The nanobody described here covers a surface made mostly of β-strands on 3-hydroxyacyl-CoA dehydrogenase from Actinoplanes, where small nonpolar side chains lie among larger polar and charged ones. All structures and binding effects are predicted by computation, with nothing measured in the laboratory.

Target sequence: MGASGDAKLAVKRFVRMCVEVLNGYRPAAHLRRLTLPAEAAEVVAEGLAGARRVAEMRRSRRGGDRRLQRAAPVAVLKVHLCEPRTGAVEVAVALVTGERTWAMALRLELHKDAWCATTLRLI

Starting nanobody: QLQLVESGGGLVQAGGSMRLSCAASGSVPIILSGWHRQAPGKQRELVAAITSYGSPYDDSVKGRFTISRDNTKNTVYLQMNSLKVEDTAVYYCARYAFSGGRLNSYWGQGTQVTVSS

Predicted complex (target, then binder):
């Protein structure tokens, strides 16, 4: 069972912003723009922690393909969505960062015609 | 409530194979299942995960390990081939589910895998 078109677009936008944050192209605080206010502090904190881990992994590599690590972005391999109810979507995202594969779990909810993130967890 | 029971660990010679199983009792909609490992003195890290769309692997095990599932038995497997001494660790299965809008993680007890040279 797939998610609605609007839910899919909202997920795509949020995942793109997450990837930009992880790559250091955008401050983690920008995640607040797409996040329900009550949950924003935790989502931003998770994004910041992720960006720090990616940056640390890139700086600590020696003798490997440093060019690819410094130039290559965090990439999305797969996205899985389900809608547990109308107005909610839950997502698993597979990511790759150099030699390490990661996952994200996230949830978005529809509030007053806007899809807002409510949960972000790096796995 | 979801309870996970791991089995299949033990001692194996380098180059050998081993299959870990993670059976669940109870039923919750799972967004992601995974295997983590923790070597002595190191942090627990994700080794392989399985979702409806794919199975990402850590580069250190890609090509050697395969995660799979049998939904009729509510069981997730990790087939480990071409084992190396460096694979020695406690292996934990985990399942991640949203319940009431919150992400919950459920963990097995851990099973030791020891690879001897």
């Amino acid at each position: 069972m797939g998610a609605s078109g609007d839910a899919k677009l909202a997920v795509k936008r949020f995942v793109r912003m997450c990837v930009e944050v992880l790559n250091g192209y955008r401050p983690a605080a920008h995640l607040r723009r797409l996040t329900l206010p009550a949950e924003a502090a935790e989502v931003v904190a998770e994004g910041l922690a992720g960006a720090r881990r990616v940056a640390e992994m890139r700086r600590s590599r020696r003798g490997g393909d440093r060019r690819l690590q410094r130039a290559a972005p965090v990439a999305v391999l797969k996205v899985h969505l389900c809608e547990p109810r109308t107005g909610a979507v839950e997502v698993a995202v597979a990511l790759v960062t150099g030699e390490r594969t990661w996952a994200m779990a996230l949830r978005l909810e529809l509030h007053k015609d806007a899809w807002c993130a409510t949960t972000l967890r790096l796995i | 409530q979801l309870q996970l029971v791991e089995s299949g660990g033990g001692l194996v010679q380098a180059g050998g194979s081993m299959r870990l199983s993670c059976a669940a009792s109870g039923s919750v909609p799972i967004i992601l299942s995974g295997w983590h490992r923790q070597a002595p003195g190191k942090q627990r890290e994700l080794v392989a995960a399985i979702t409806s769309y794919g199975s990402p692997y850590d580069d250190s095990v890609k090509g050697r390990f395969t995660i799979s599932r049998d939904n009729t038995k509510n069981t997730v497997y990790l087939q480990m081939n071409s084992l190396k001494v460096e694979d020695t660790a406690v292996y934990y299965c985990a399942r991640y589910a949203f319940s009431g809008g919150r992400l919950n993680s459920y963990w097995g007890q851990g099973t030791q895998v020891t690879v001897s040279s």

Residues are numbered sequentially along each chain, not by an antibody scheme. Each candidate adds a mutation to the parent sequence, meaning the best binder design so far.

## Candidate 1

What does S105Y, in CDR3, do to binding?

Prediction: It is predicted to impair binding and is dropped. Binder S105 only grazes target R121, and with tyrosine the complex cannot be modelled with confidence. The bulky ring may be hard to accommodate here.

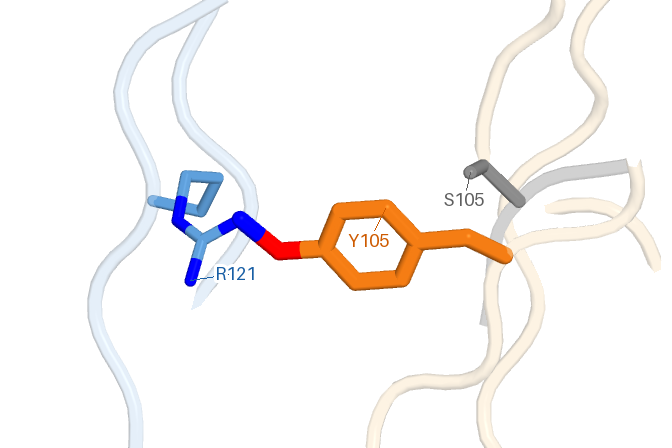
S105Y beside target R121, with the old side chain in gray, the new one in orange and the target in blue. Dashes in these pictures mark polar contacts in a single prediction; some don't hold up in repeat predictions, and the text doesn't count them.

## Candidate 2

How does P56F, in CDR2, compare with the parent sequence?

Prediction: Predicted affinity rises sharply, and P56F is carried forward. Proline rests against target A94 and T101; phenylalanine keeps both contacts and also reaches A103. Alanines leave room for a large neighbor, so the ring probably covers a shallow nonpolar patch more fully.

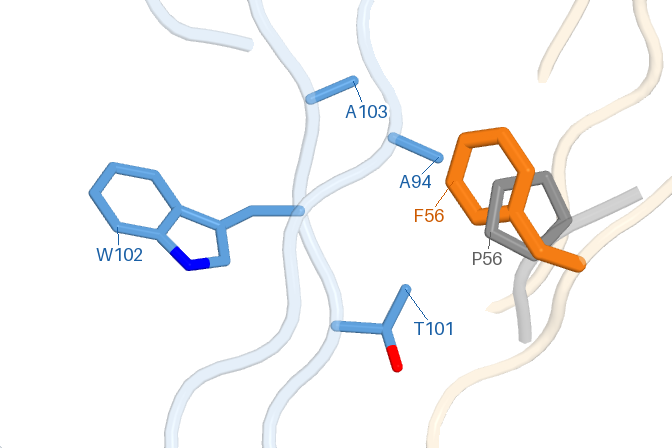
P56F with target A94, T101, W102 and A103.

## Candidate 3

What happens when L103Y places an aromatic ring in CDR3?

Prediction: Predicted affinity is essentially unchanged, so leucine stays. Tyrosine retains leucine's contacts with target A105 and R121 and adds T119, but binder G101 loses its backbone hydrogen bond to that threonine. The gain and loss may cancel.

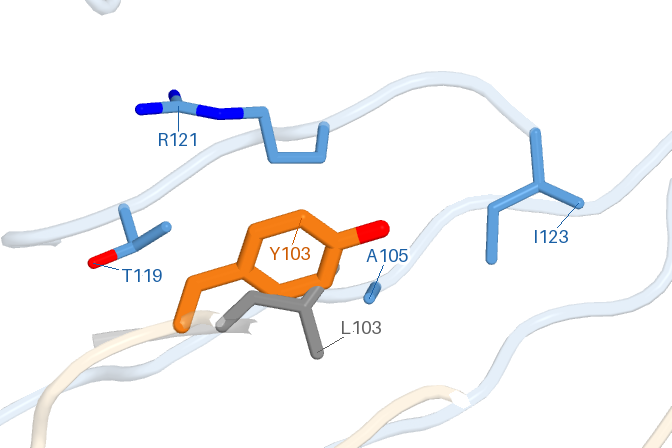
L103Y among target A105, T119, R121 and I123.

## Candidate 4

How does the calculation treat F56V, in CDR2?

Prediction: The mutation is disfavored, and F56 remains. Valine touches target K78 and A94 but gives up T101 and A103, while binder L32 gains contact with target A92. Like proline, valine seems too short to span the patch that phenylalanine covers.

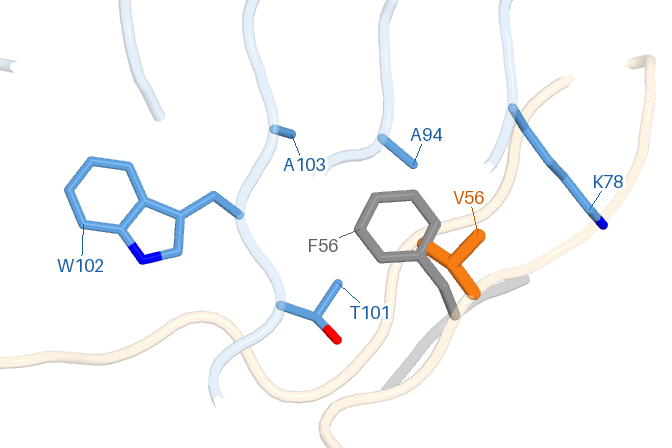
F56V with target K78, A94, T101, W102 and A103.

## Candidate 5

What follows when L32N makes a CDR1 position polar?

Prediction: The candidate is predicted to bind far worse and is discarded. In the parent sequence, leucine only brushes target A103 and I123, yet the asparagine variant has no reliable placement on the target. Such light contacts do not explain the loss; leucine may support the loop's shape or shield nonpolar surface.

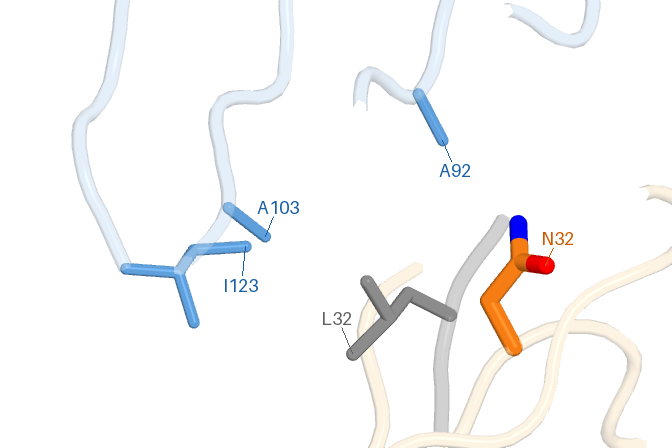
L32N laid onto the parent sequence's pose, near target A92, A103 and I123.

## Candidate 6

Where does L103D, which adds a negative charge to CDR3, rank?

Prediction: It scores far below the parent sequence, which is retained. Leucine lies against target A105 and R121, whereas aspartate leaves the binding geometry uncertain. Since tyrosine is tolerated, this site probably needs a sizeable nonpolar surface, which a short carboxylate cannot supply even with an arginine nearby.

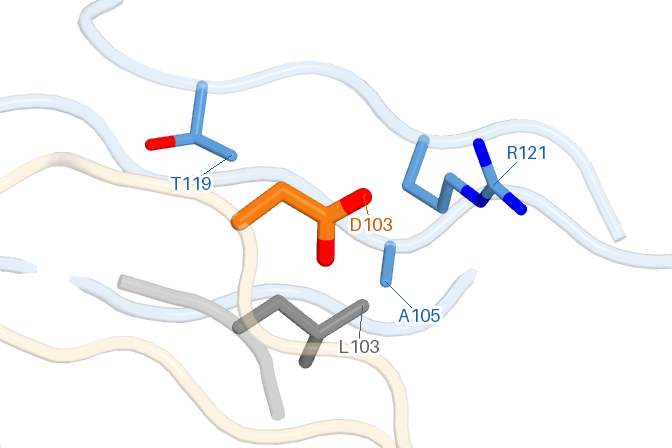
L103D near target A105, T119 and R121.

## Candidate 7

What is the effect of Y53Q, which exchanges a CDR2 ring for an amide?

Prediction: It is predicted to improve binding and joins P56F in the parent sequence. Glutamine leans on target H80, as tyrosine does, and adds a hydrogen bond to the backbone of target L81. Elsewhere, binder L103 gains a backbone hydrogen bond to target R121, while binder D58 loses its packing against target R100. The flexible amide plausibly reaches a backbone partner that the rigid ring cannot.

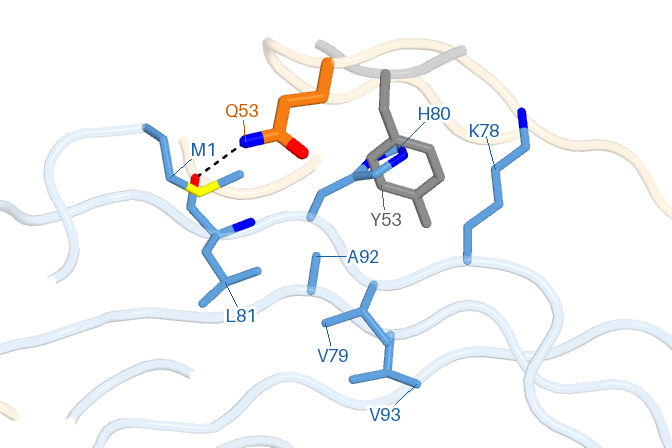
Y53Q with nearby target residues, including K78, V79, H80 and L81.

## Candidate 8

How does Y96L, in CDR3, fare?

Prediction: Predicted affinity falls steeply, so tyrosine is kept. Leucine preserves the contact with target I123 and adds R121. Binder H36, Q43 and L46 also gain contacts with target I123, R100 and T101, respectively. However, binder I31 loses target V91, and target T101 loses both its contact with binder F56 and its backbone hydrogen bond with binder Y57. These scattered changes suggest that the whole nanobody shifts into a poorer fit.

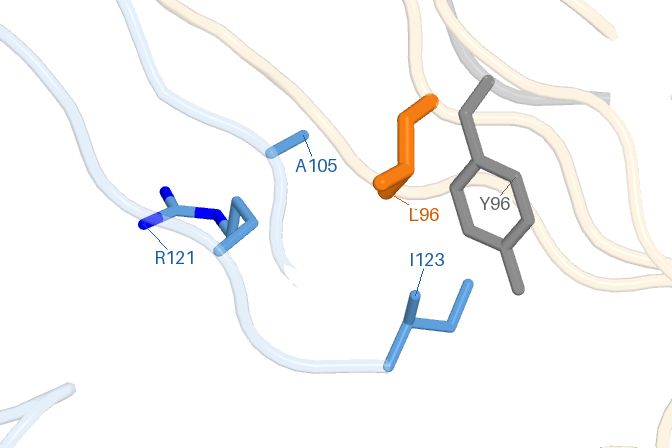
Y96L beside target A105, R121 and I123.

## Candidate 9

What comes of G101R, which gives CDR3 a long, positive side chain?

Prediction: The calculation favors it, and G101R enters the parent sequence. Glycine offers only a backbone hydrogen bond to target T119. Arginine keeps that bond, lies along target E39 and T118, and forms salt bridges with target E39 and E109. Both added packing and charge complementarity probably contribute.

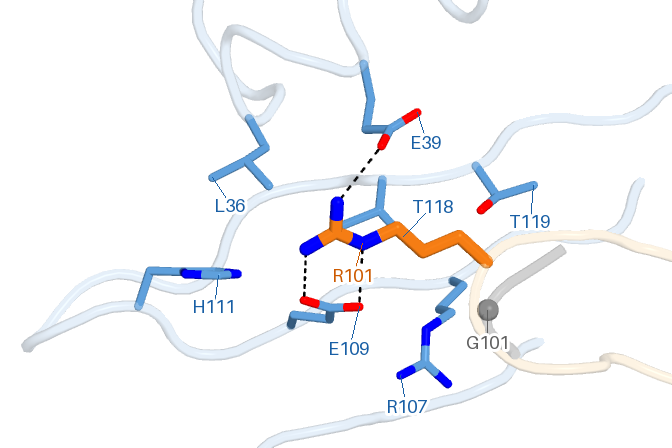
G101R with surrounding target residues, including E39, E109, T118 and T119.

## Candidate 10

How does Y57H, in CDR2, affect binding?

Prediction: It scores about level with the parent sequence and is not adopted. Tyrosine's backbone hydrogen bond to target T101 gives way to a faint contact, while binder E45 gains packing against target R100. The identity of this ring appears to matter little.

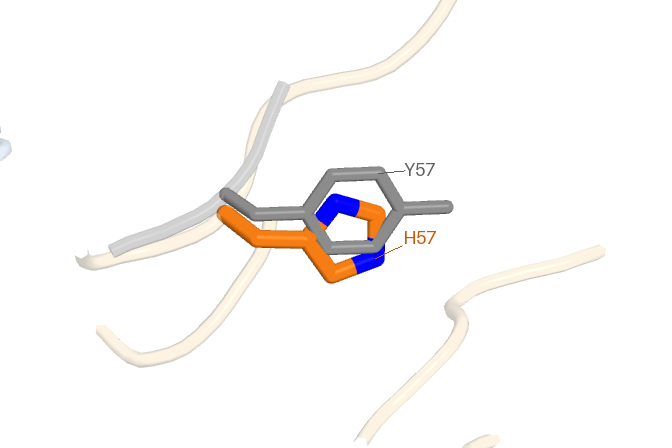
Y57H, with no target residue close enough to be drawn.

## Candidate 11

What does the added bulk of G100Y do in CDR3?

Prediction: Computed binding hardly changes, and glycine stays. Glycine skims target R107, and tyrosine makes only glancing contact with target E90, R107 and E109. The ring probably buries too little surface to help.

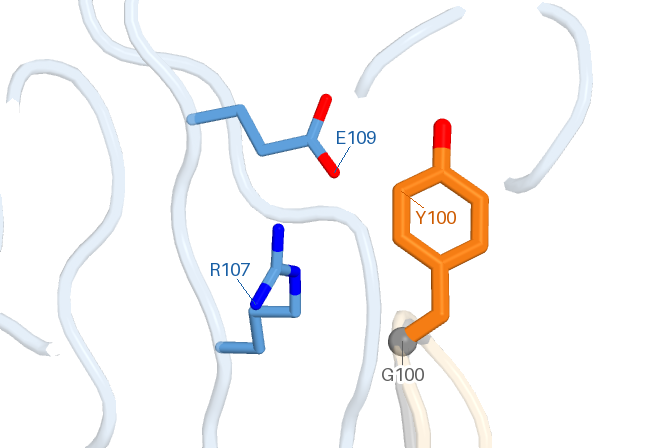
G100Y near target R107 and E109.

## Candidate 12

How does F98M, which replaces a CDR3 ring with a flexible chain, compare?

Prediction: It is predicted to bind worse and is set aside. Phenylalanine nestles among target E90, A105, L106, R107 and T119; methionine misses A105 and L106. A broad, flat ring seems to fill this site better than a slender chain.

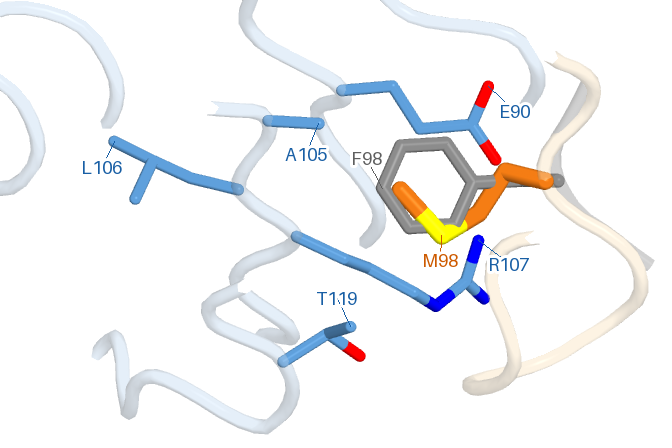
F98M among target E90, A105, L106, R107 and T119.

## Candidate 13

What results from S55T, in CDR2?

Prediction: Predicted affinity holds steady, and serine is retained. Both residues make a backbone hydrogen bond to target K78, and threonine's extra methyl group finds no new partner.

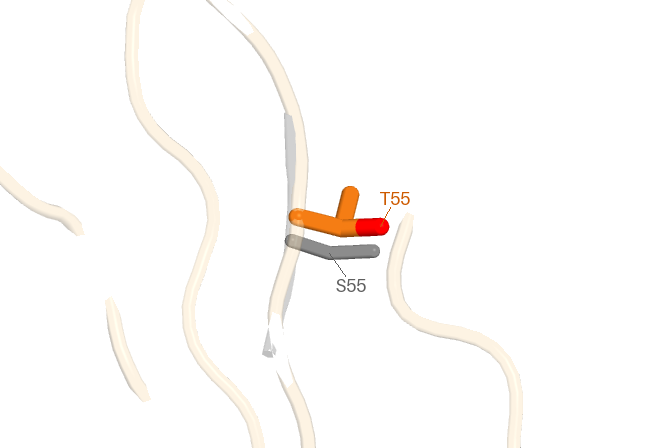
S55T, with no target residue within drawing distance.

## Candidate 14

Where does F98I, with its branched side chain in CDR3, rank?

Prediction: It scores below the parent sequence, so F98 stays. Isoleucine holds target E90 and R107 but loses A105, L106 and T119. Binder R101 also comes close to the like-charged target R107, while binder E45 gains packing against target R100. Together with F98M, this suggests that hydrophobicity cannot replace the ring's size and shape.

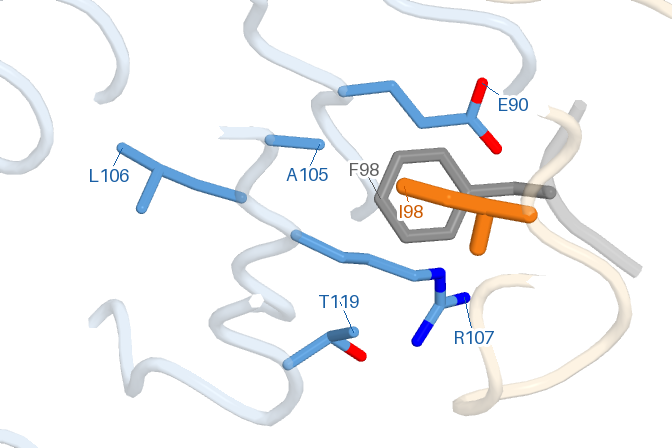
F98I with target E90, A105, L106, R107 and T119.

## Candidate 15

What happens when R101K swaps one positive CDR3 residue for another?

Prediction: The calculation has no clear preference, and arginine remains. Lysine keeps the contacts with target E39 and T118, the backbone bond to T119 and the salt bridge with E109, but lacks the bridge to E39. Binder E45 gains packing against target R100. Either long, positive side chain appears to serve.

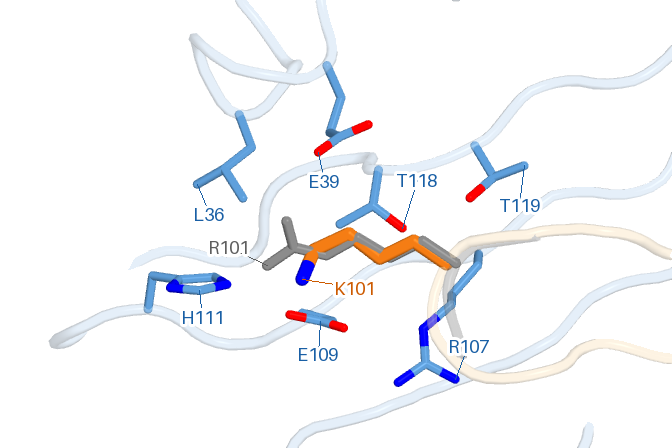
R101K with nearby target residues, including E39, E109, T118 and T119.

## Candidate 16

How does shortening a CDR1 side chain through I31V turn out?

Prediction: The candidate is predicted to bind about equally well and is not taken forward. Isoleucine meets target E90 and V91, whereas valine reaches only E90; binder E45 also settles against target R100. The V91 contact may contribute little by itself.

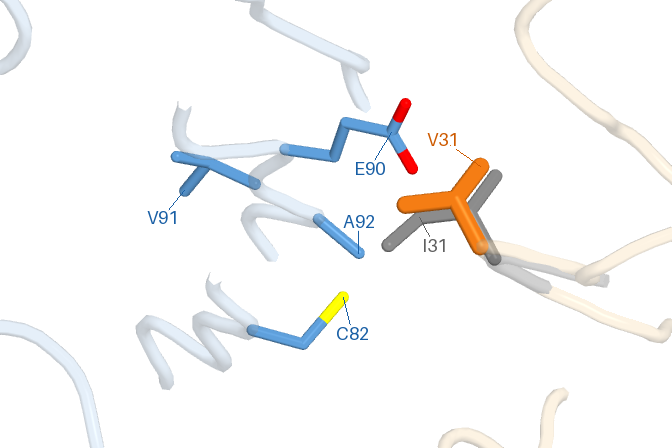
I31V beside target C82, E90, V91 and A92.

## Candidate 17

What does the positive charge of S99R do in CDR3?

Prediction: Modelled affinity is much the same, so serine stays. Neither residue keeps a consistent contact with the target, which probably leaves the charge without a partner.

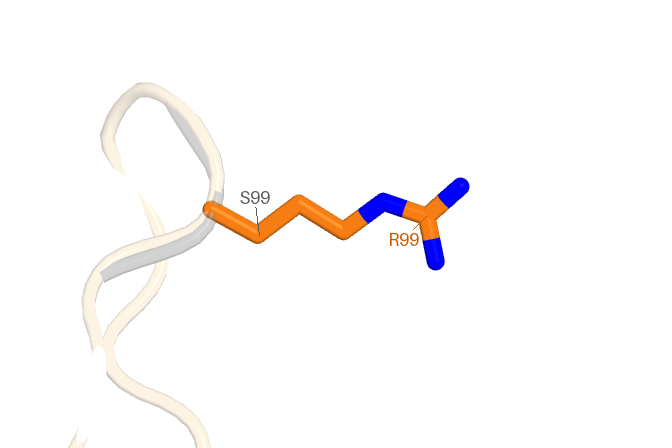
S99R, with no target residue near enough to show.

## Candidate 18

How does S105D, in CDR3, compare with the parent sequence?

Prediction: It scores about the same and is not kept. Serine has no lasting target contact in this parent sequence, while aspartate forms a salt bridge with target R121. The cost of removing water from the charges may offset their attraction.

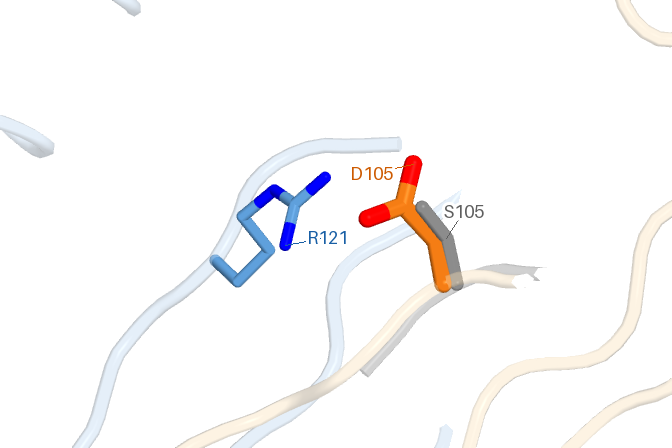
S105D beside target R121.

## The resulting design

The best design overall is Y53Q+P56F+G101R. It is predicted to bind far better than the starting nanobody, and its interface is modelled with confidence.

Final sequence: QLQLVESGGGLVQAGGSMRLSCAASGSVPIILSGWHRQAPGKQRELVAAITSQGSFYDDSVKGRFTISRDNTKNTVYLQMNSLKVEDTAVYYCARYAFSGRRLNSYWGQGTQVTVSS

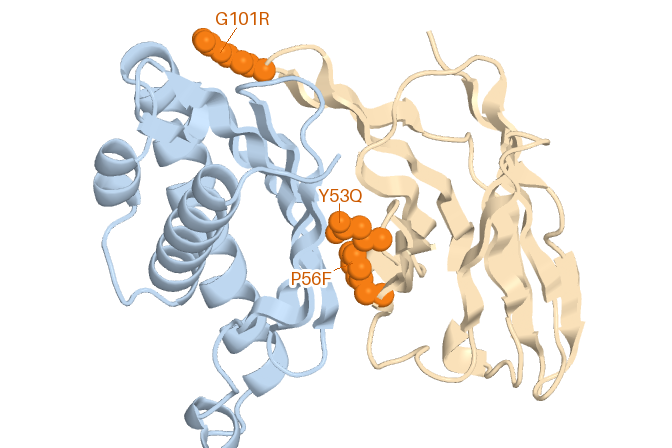
The final complex, with the target in pale blue, the binder in pale orange and the Y53Q+P56F+G101R side chains as orange spheres.

## What this target wants

The predictions favor aromatic side chains against the target's strands: binder F56 over target A94, T101 and A103, binder F98 across the site around target A105 and L106, and binder Y96 against target I123. They also favor leucine over asparagine at binder position 32, and leucine or tyrosine at 103.

Polar groups are favored at particular sites. Binder Q53 reaches the backbone of target L81, and arginine or lysine at binder position 101 suits the acidic patch of target E39 and E109. Backbone hydrogen bonds from binder positions 55, 57 and 101 to target K78, T101 and T119 accompany these contacts.

The calculations argue against smaller aliphatic residues at binder positions 56, 96 and 98, short polar ones at 32 and 103, and tyrosine at 105. The mutations tried at 31, 55, 57, 99 and 100 make little predicted difference, and neither does aspartate at 105, despite its salt bridge. A new contact does not by itself raise predicted affinity, especially if existing ones are lost in making it.